# Design review: a minibinder for a halobacterial cupin

The target is a cupin domain-containing protein from Halobacteria.

Target sequence: MTDYHHGALDDFETNPAKPGRRWELSPPLGIDAYNFNVAVLAPGDPLSQNGYHYHESQAELFYVVENQCRVEVEDGGFTLETDDIVHFETGVTHLLHNPFDDPCKVVAVGSPPEGRYPVHQVASAAELLDRRYGDPSPSAERIDDAEHTT

Starting binder sequence: MRFTEEQIEEAVGYYIRQYGYTPEEFRELVSSEAGIEDFYYRVLSDSDYDEFLEVLRRYLRRR

Predicted structure:
Amino acid sequence: MTDYHHGALDDFETNPAKPGRRWELSPPLGIDAYNFNVAVLAPGDPLSQNGYHYHESQAELFYVVENQCRVEVEDGGFTLETDDIVHFETGVTHLLHNPFDDPCKVVAVGSPPEGRYPVHQVASAAELLDRRYGDPSPSAERIDDAEHTT
Amino acid sequence: MRFTEEQIEEAVGYYIRQYGYTPEEFRELVSSEAGIEDFYYRVLSDSDYDEFLEVLRRYLRRR
Repeated sequence: MTDYHHGALDDFETNPAKPGRRWELSPPLGIDAYNFNVAVLAPGDPLSQNGYHYHESQAELFYVVENQCRVEVEDGGFTLETDDIVHFETGVTHLLHNPFDDPCKVVAVGSPPEGRYPVHQVASAAELLDRRYGDPSPSAERIDDAEHTT
Repeated sequence: MRFTEEQIEEAVGYYIRQYGYTPEEFRELVSSEAGIEDFYYRVLSDSDYDEFLEVLRRYLRRR
């Protein structure tokens, strides 16, 4: 029995069924208070397999460790660069994805853990991105072009 | 968009190891809708839930 756990990220398994590389650290560390994940989003990947979604009872925080990714919300989108943070209160519909040329490393925290369900998917990532940018997997240039024509 | 039994097998192995289940506990968990949904959302997330169910049930019957 121990009161603490430690390890390097590479000591833990990634989830083989999710896009990019995703470490889901709460279970192996015995963390019950929150979901703690690390993900590397390859170019073109969305972060969440839930698509453009919200949670009624879970708040989420994302911290960009390396490079950059894009956030889509109801009022449009914005870029998170290294050391940038976004926090979503419950009920805020969001999608994180990587339209850039380099992998993006992100820490994701969700609390409380039981509030992850139900997931309310509003659209798939592909559906939202196609609607907004004319491409279900748009490049950063496509997104920039779309935003400058409006 | 189509799940394979190989993908399901990998996901099951990951889930068992990550949550400290035995294979028997996993089978009991996914004998209910709530347990199937927990497995799907924690390990897999695909908007094609019905296709997932079809492949999962085929996987379970062959084991």

All structures and binding effects described here are predicted by computation, and none is measured.

## Helix 1 and helix 3

Should Y14F and R17Y be made, recognition of the target is predicted to deteriorate. Both sites lie on the binder's helix 1. In the baseline, Tyr14 rests along the target loop from Glu13 to Pro16 and hydrogen-bonds to the target's Glu24, while Arg17 forms a salt bridge with the target's Glu13. Phenylalanine lacks the hydroxyl and tyrosine lacks the charge, so either substitution could explain why this candidate has no reliable pose. The starting design remains the baseline.

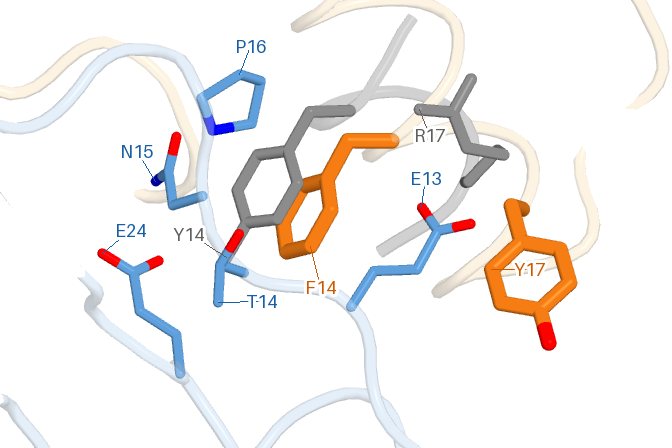
Y14F and R17Y beside target Glu13 to Pro16 and Glu24, with old side chains in gray, new ones in orange and target residues in blue. These views use one predicted model apiece and draw its polar contacts as dashes; the description keeps to bonds found in a majority of the models.

Put simply, Q18R, D38L and Y41T make the binder stick less tightly in the prediction. Gln18, on helix 1, normally hydrogen-bonds to the backbone of target Glu24 and leans on Pro28. On helix 3, Tyr41 lies against target Tyr117, and Asp38 has no lasting contact. The candidate cannot be placed with confidence and is dropped. Arginine may be too long for the backbone bond, or threonine too small to cover Tyr117.

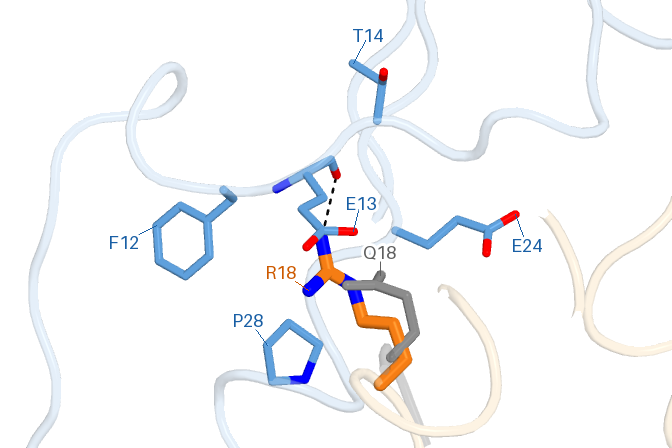
Q18R near target Glu13, Glu24 and Pro28.

The pair Q18Y and D38G also weakens predicted affinity, and the baseline stays. The binding geometry becomes uncertain, so no new contacts can be read. A rigid aromatic ring probably cannot copy the way Gln18's amide meets the backbone of target Glu24. Glycine could also loosen helix 3, even though Asp38 has no direct role at the interface.

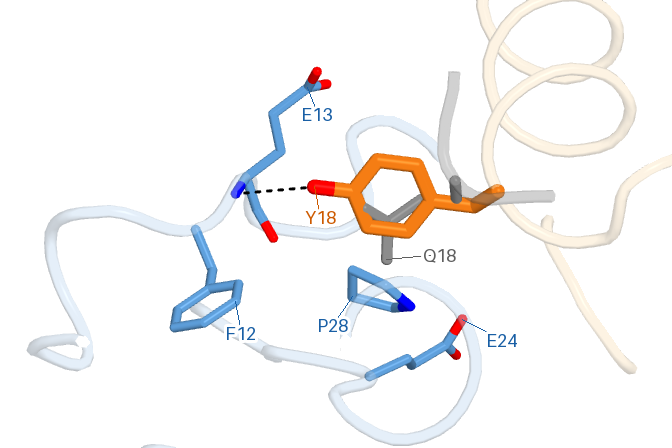
Q18Y near target Glu13, Glu24 and Pro28.

My read on Y19F with L44V is probably no real difference in predicted affinity. Phe19, on helix 1, sits against target Pro27 as tyrosine does, suggesting that the ring matters more than its hydroxyl. On helix 3, Leu44 only grazes target Ala17 and Lys18, and valine similarly grazes Ala17 and Gln49. The binder's Glu10 also settles against target Pro16, without evident benefit. Neither substitution is kept.

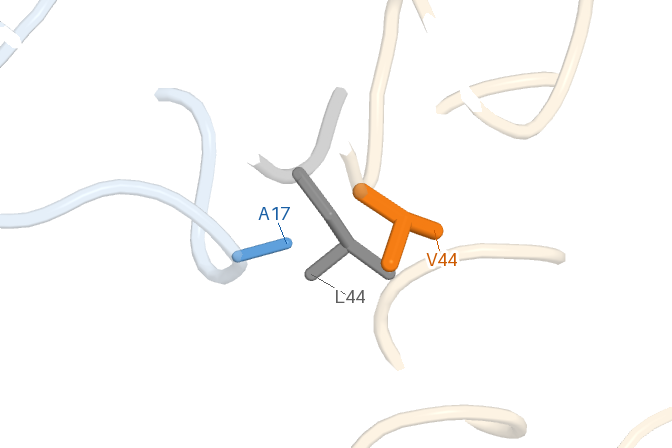
L44V beside target Ala17.

## Helix 3 and the loop that follows it

The combination E10K, R42Y and S45Q is a possible no-op for computed affinity. Position 10, on helix 1, brushes target Pro16 with either charge. On helix 3, Tyr42 keeps Arg42's backbone hydrogen bond to target Lys18, loses the one to Tyr117 and picks up packing on Pro27. In the following loop, Gln45 preserves Ser45's hydrogen bond to target Asn50 but gives up contact with Gln49. These exchanges may cancel out, and the baseline is unchanged.

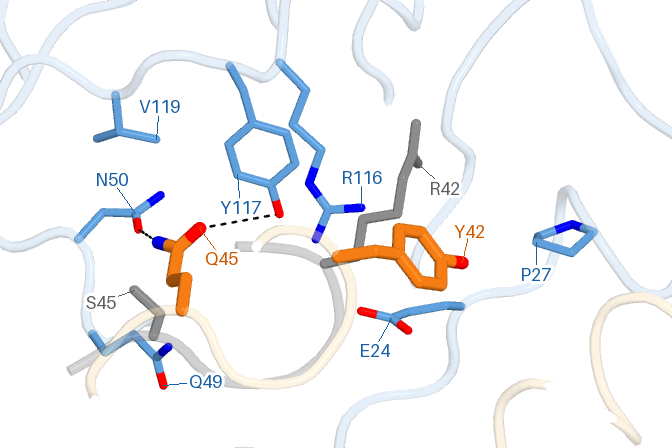
R42Y and S45Q among target Pro27, Gln49, Asn50 and Tyr117.

The verdict on Y41I with S47T is essentially unchanged binding in the model. Ile41 still lies against target Tyr117 and adds a backbone hydrogen bond to it, so an aromatic ring appears unnecessary at this helix 3 position. Loop residue 47 makes no persistent contact as either serine or threonine. The pair is not carried forward.

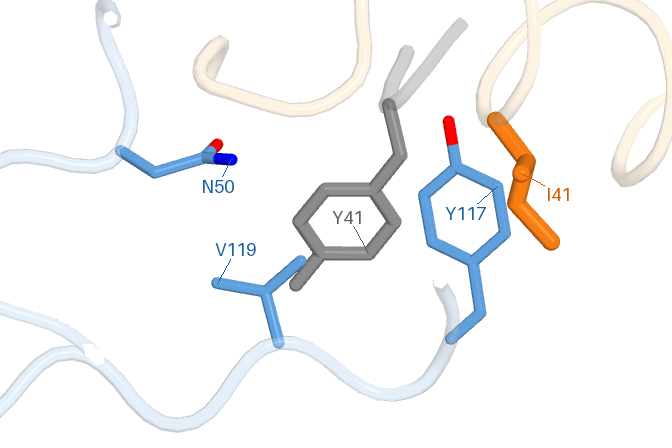
Y41I near target Asn50, Tyr117 and Val119.

With S45E and D46N in the binder's loop, recognition of the target is expected to improve. Glu45 retains serine's hydrogen bond to target Asn50 and, in place of the Gln49 contact, lies along Lys18 and forms salt bridges with Lys18 and Arg116. A long acidic side chain suits this positively charged patch. Where Asp46 only skims target Gln49, Asn46 hydrogen-bonds to its backbone and packs against Gln49 and Asn50, plausibly because an amide can donate a hydrogen bond where a carboxylate cannot. The binder's Glu10 also comes to rest on target Pro16. The two substitutions share the credit and enter the baseline together.

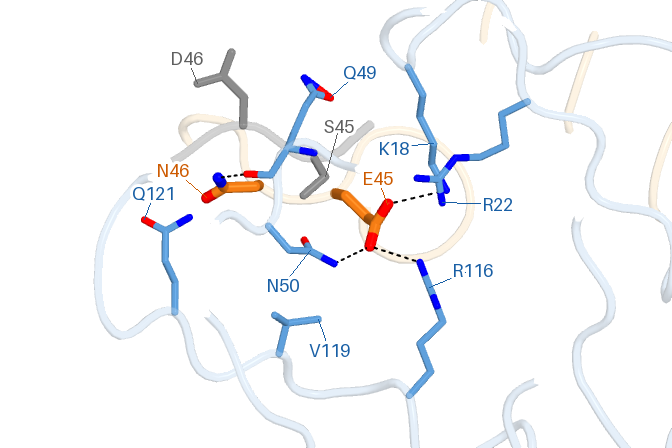
S45E and D46N with target Lys18, Gln49, Asn50 and Arg116.

## Helix 1 together with the loop region

In short, E10T, Q18E and N46K loosen the binder's predicted hold on the target. They disturb Glu10's packing on target Pro16, Gln18's bond to the Glu24 backbone, and Asn46's contacts with Gln49 and Asn50. No dependable pose emerges, and the candidate is set aside. Glu18 is a reasonable suspect, since it keeps glutamine's shape but loses the donor group and brings negative charge toward an acidic part of the target.

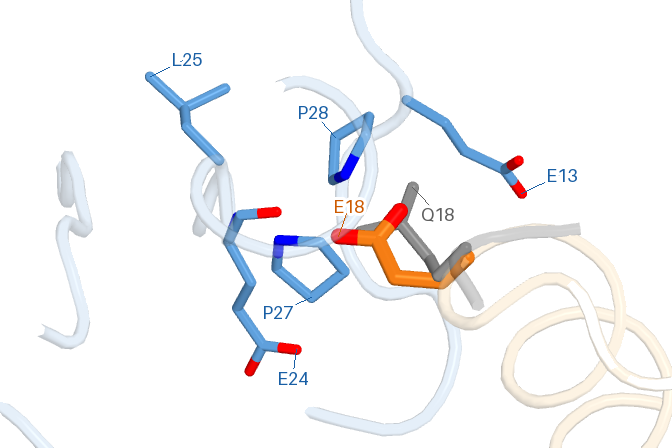
Q18E near target Glu24, Pro27 and Pro28.

Together, E10Y and R42M sharply weaken predicted affinity and are not adopted. In the baseline, Glu10 touches target Pro16, while Arg42 makes backbone hydrogen bonds to target Lys18 and Tyr117 and rests on the latter. The candidate has no convincing placement. Both positions have accepted other residues, and backbone bonds need not depend on the side chain, so the contacts do not explain a loss this large.

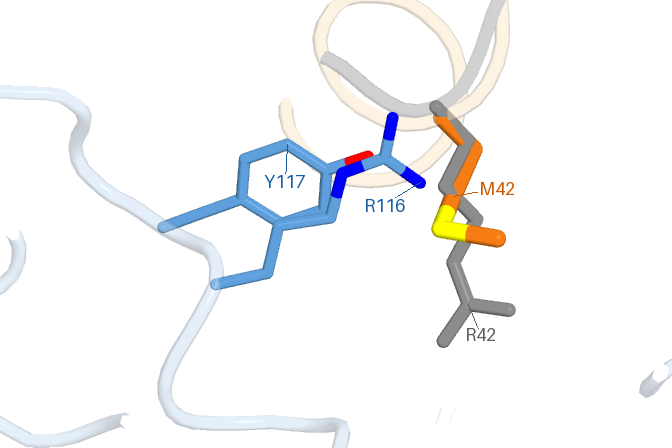
R42M near target Arg116 and Tyr117.

I read R17K with L44R as a probable large loss in computed affinity. The model finds no secure arrangement for this candidate, and the baseline stands. Lysine keeps Arg17's charge but is shorter and lacks the broad guanidinium group, so it may pair less well with target Glu13. Alternatively, Arg44 puts a long, charged side chain where leucine lightly touches target Ala17 and Gln49, close to the positive Lys18.

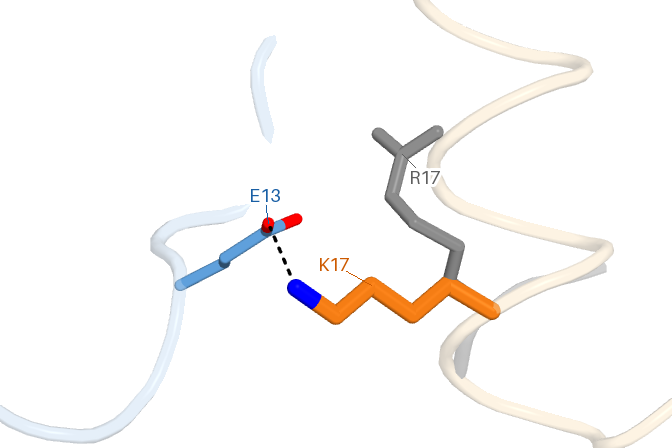
R17K beside target Glu13.

The set Q18E, E45L and S47L is flagged for a large predicted affinity loss. Leucine cannot supply Glu45's salt bridges to target Lys18 and Arg116 or its hydrogen bond to Asn50. Glu18 again removes the amide facing the target's Glu24 backbone, and Leu47 adds bulk where serine just reaches Gln49. The pose is unresolved, perhaps because both helix 1 and the loop lose their polar footing. None of these is retained.

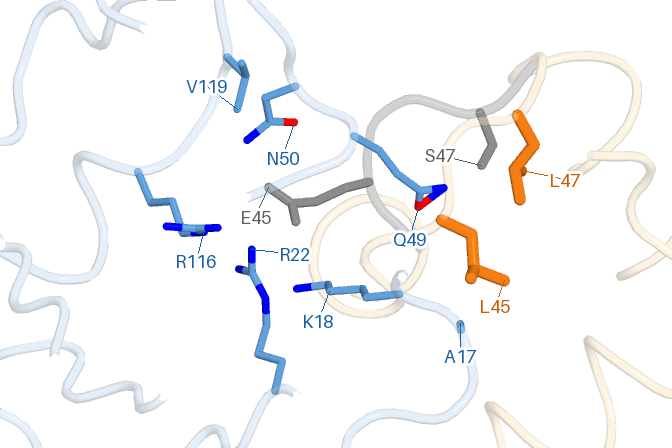
E45L and S47L, with the variant overlaid on the earlier design's pose, near target Lys18, Gln49, Asn50 and Arg116.

For E10K, Y14L and L44I, the computed verdict is greatly reduced binding. The candidate has no trustworthy pose and is discarded. Lys10, facing target Pro16, was tolerated earlier, and Ile44 is a conservative change at a site of light contact. Suspicion therefore falls on Leu14, which has neither tyrosine's flat ring for target Glu13, Asn15 and Pro16 nor its hydroxyl for Glu24.

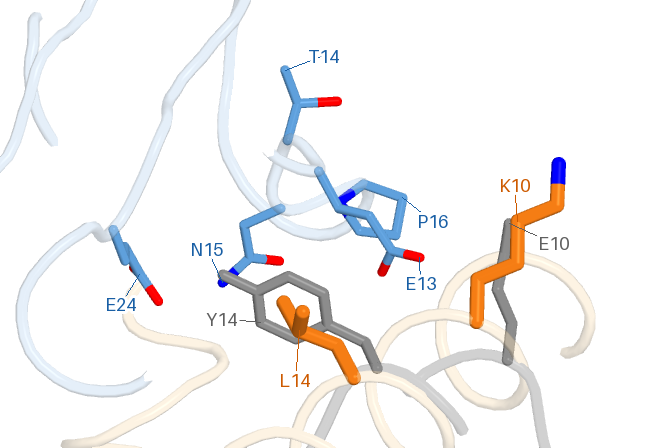
Y14L and E10K beside target Glu13 to Pro16 and Glu24.

## Around target Pro16, Ala17 and Gln49

If A11F is made, recognition of the target is predicted to improve. Ala11, on helix 1, makes no sustained contact, whereas phenylalanine reaches target Pro16 and Ala17. Covering that nonpolar surface with a ring is the likely source of the gain. The rest of the interface adjusts: the binder's Glu45 gains packing on target Tyr117, Arg42 loses its backbone bonds to Lys18 and Tyr117, and Asn46 stops packing on Gln49. This substitution is tested alone, so the net gain belongs to it, and Phe11 joins the baseline.

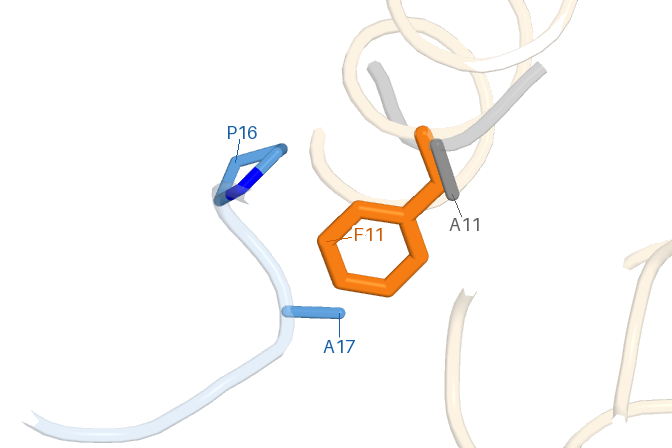
A11F against target Pro16 and Ala17.

Simply put, L29I and S47G give a binder that is expected to stick more tightly. Position 29, on helix 2, has no regular target contact before or after, and glycine removes Ser47's faint touch on target Gln49. The direct contacts thus explain little. The binder's Asn46 does gain a hydrogen bond to target Asn50, so a more flexible loop may be settling into a better position. Both substitutions are carried forward.

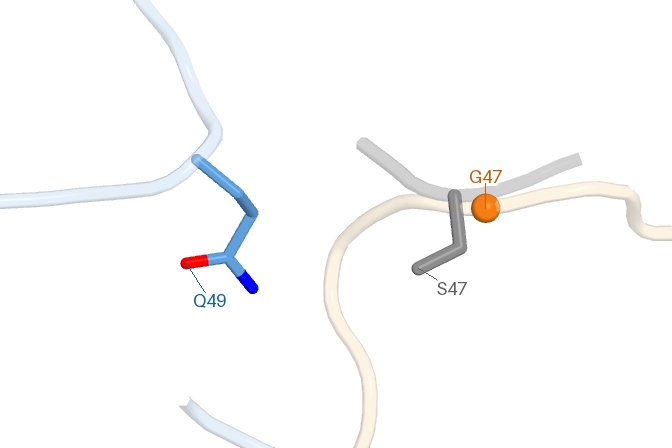
S47G near target Gln49.

## The charged contacts

The pairing of R17V and E45M severely weakens modelled affinity. Val17 hardly reaches target Glu13, where arginine packs and forms a salt bridge. Met45 lies against target Arg116 and Tyr117, but loses glutamate's salt bridges to Lys18 and Arg116 and its hydrogen bond to Asn50. Nonpolar packing seems a poor replacement for charge pairing, though the two sites cannot be weighed separately. The baseline keeps Arg17 and Glu45.

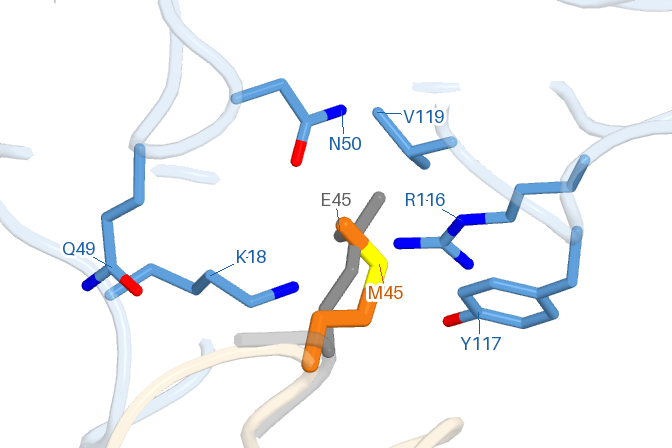
E45M among target Lys18, Asn50, Arg116 and Tyr117.

My reading of F11H with E45H is a probable steep drop in predicted affinity. His11 still contacts target Pro16 and Ala17, though with a smaller, more polar ring. His45 keeps the packing on target Lys18 and Tyr117 and the bond to Asn50, while the binder's Asn46 shifts its hydrogen bond from Asn50 to Gln49. The clearest casualties are the salt bridges to Lys18 and Arg116, which suggests that charge matters at position 45, although His11 may contribute. The candidate is dropped.

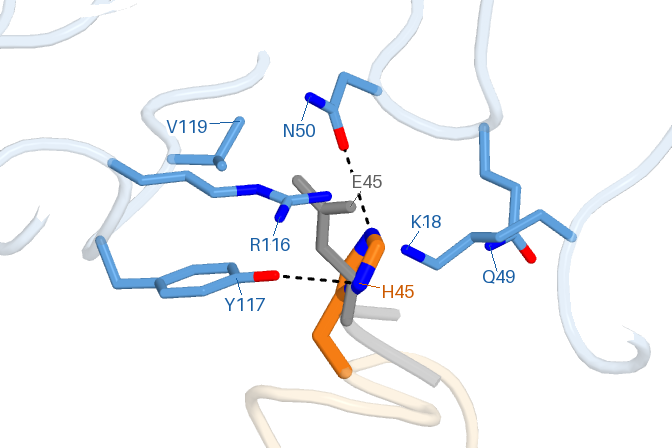
E45H among target Lys18, Asn50, Arg116 and Tyr117.

## Target Pro27 and the end of helix 3

The substitution Y19L is flagged for a predicted affinity loss. Leucine still touches target Pro27, so the contacts alone do not account for it. Since phenylalanine was tolerated here, the likely explanation is that a flat aromatic face fits against the proline ring better than a branched aliphatic chain does. Tyr19 stays in the baseline.

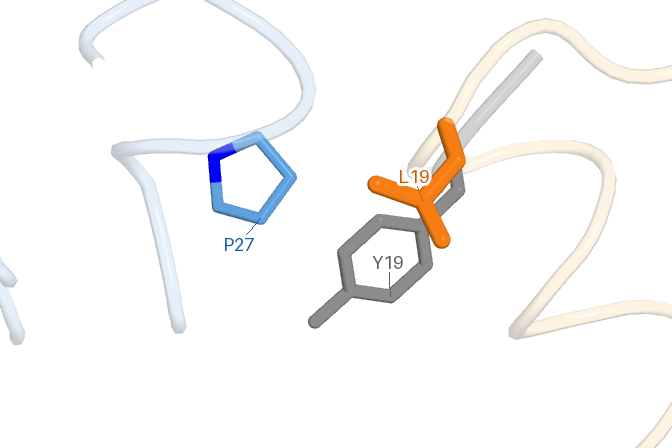
Y19L against target Pro27.

The verdict on R42K, L44I and E54R is improved predicted binding. On helix 3, Lys42 skims target Asn15 and Glu24 as arginine does, and now Lys18 too. Ile44 stays in light contact with target Ala17 and Lys18 but leaves Gln49. Position 54, on helix 4, makes no stable contact either way. These small shifts do not explain the gain, although Arg54 could make the binder's overall charge more compatible with this acidic target. All three are kept.

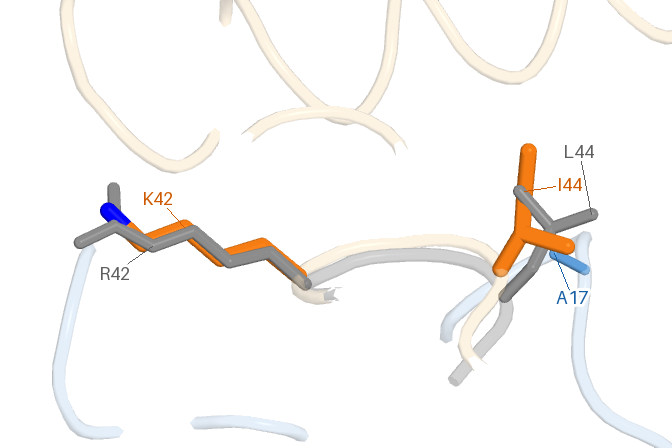
R42K and L44I near target Ala17.

## What this target wants

The best design carries A11F, L29I, R42K, L44I, S45E, D46N, S47G and E54R. Its predicted binding is far better than the starting design's, and its interface is modelled with confidence.

Final binder sequence: MRFTEEQIEEFVGYYIRQYGYTPEEFREIVSSEAGIEDFYYKVIENGDYDEFLRVLRRYLRRR

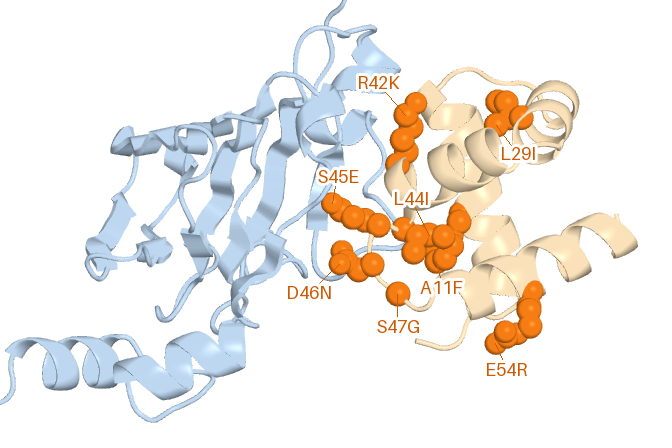
The whole final complex, with the target in pale blue, the binder in pale orange and side chains that differ from the start as orange spheres.

On helix 1, the predictions favor aromatic residues against the target's prolines: Phe11 on Pro16 and Ala17, Tyr14 along Glu13 to Pro16, and tyrosine or phenylalanine at position 19 on Pro27. They also favor keeping Tyr14's hydroxyl for target Glu24, Arg17 for Glu13, and Gln18's amide for the Glu24 backbone. Every candidate altering binder position 14, 17 or 18 fares worse, though always with other substitutions present.

On helix 3, the models favor a sizeable hydrophobic residue, tyrosine or isoleucine, at position 41 against target Tyr117, and they retain Val43's backbone bond to target Asn15. In the loop, they favor Glu45 between target Lys18 and Arg116, Asn46 beside Gln49, and possibly glycine at 47. Binder positions 10, 42 and 44 accept some variation, but not every combination.

The predictions argue against removing the charges at binder positions 17 and 45, placing an acid at 18, or trading the aromatic rings at 14 and 19 for leucine, even where the replacement still touches the target.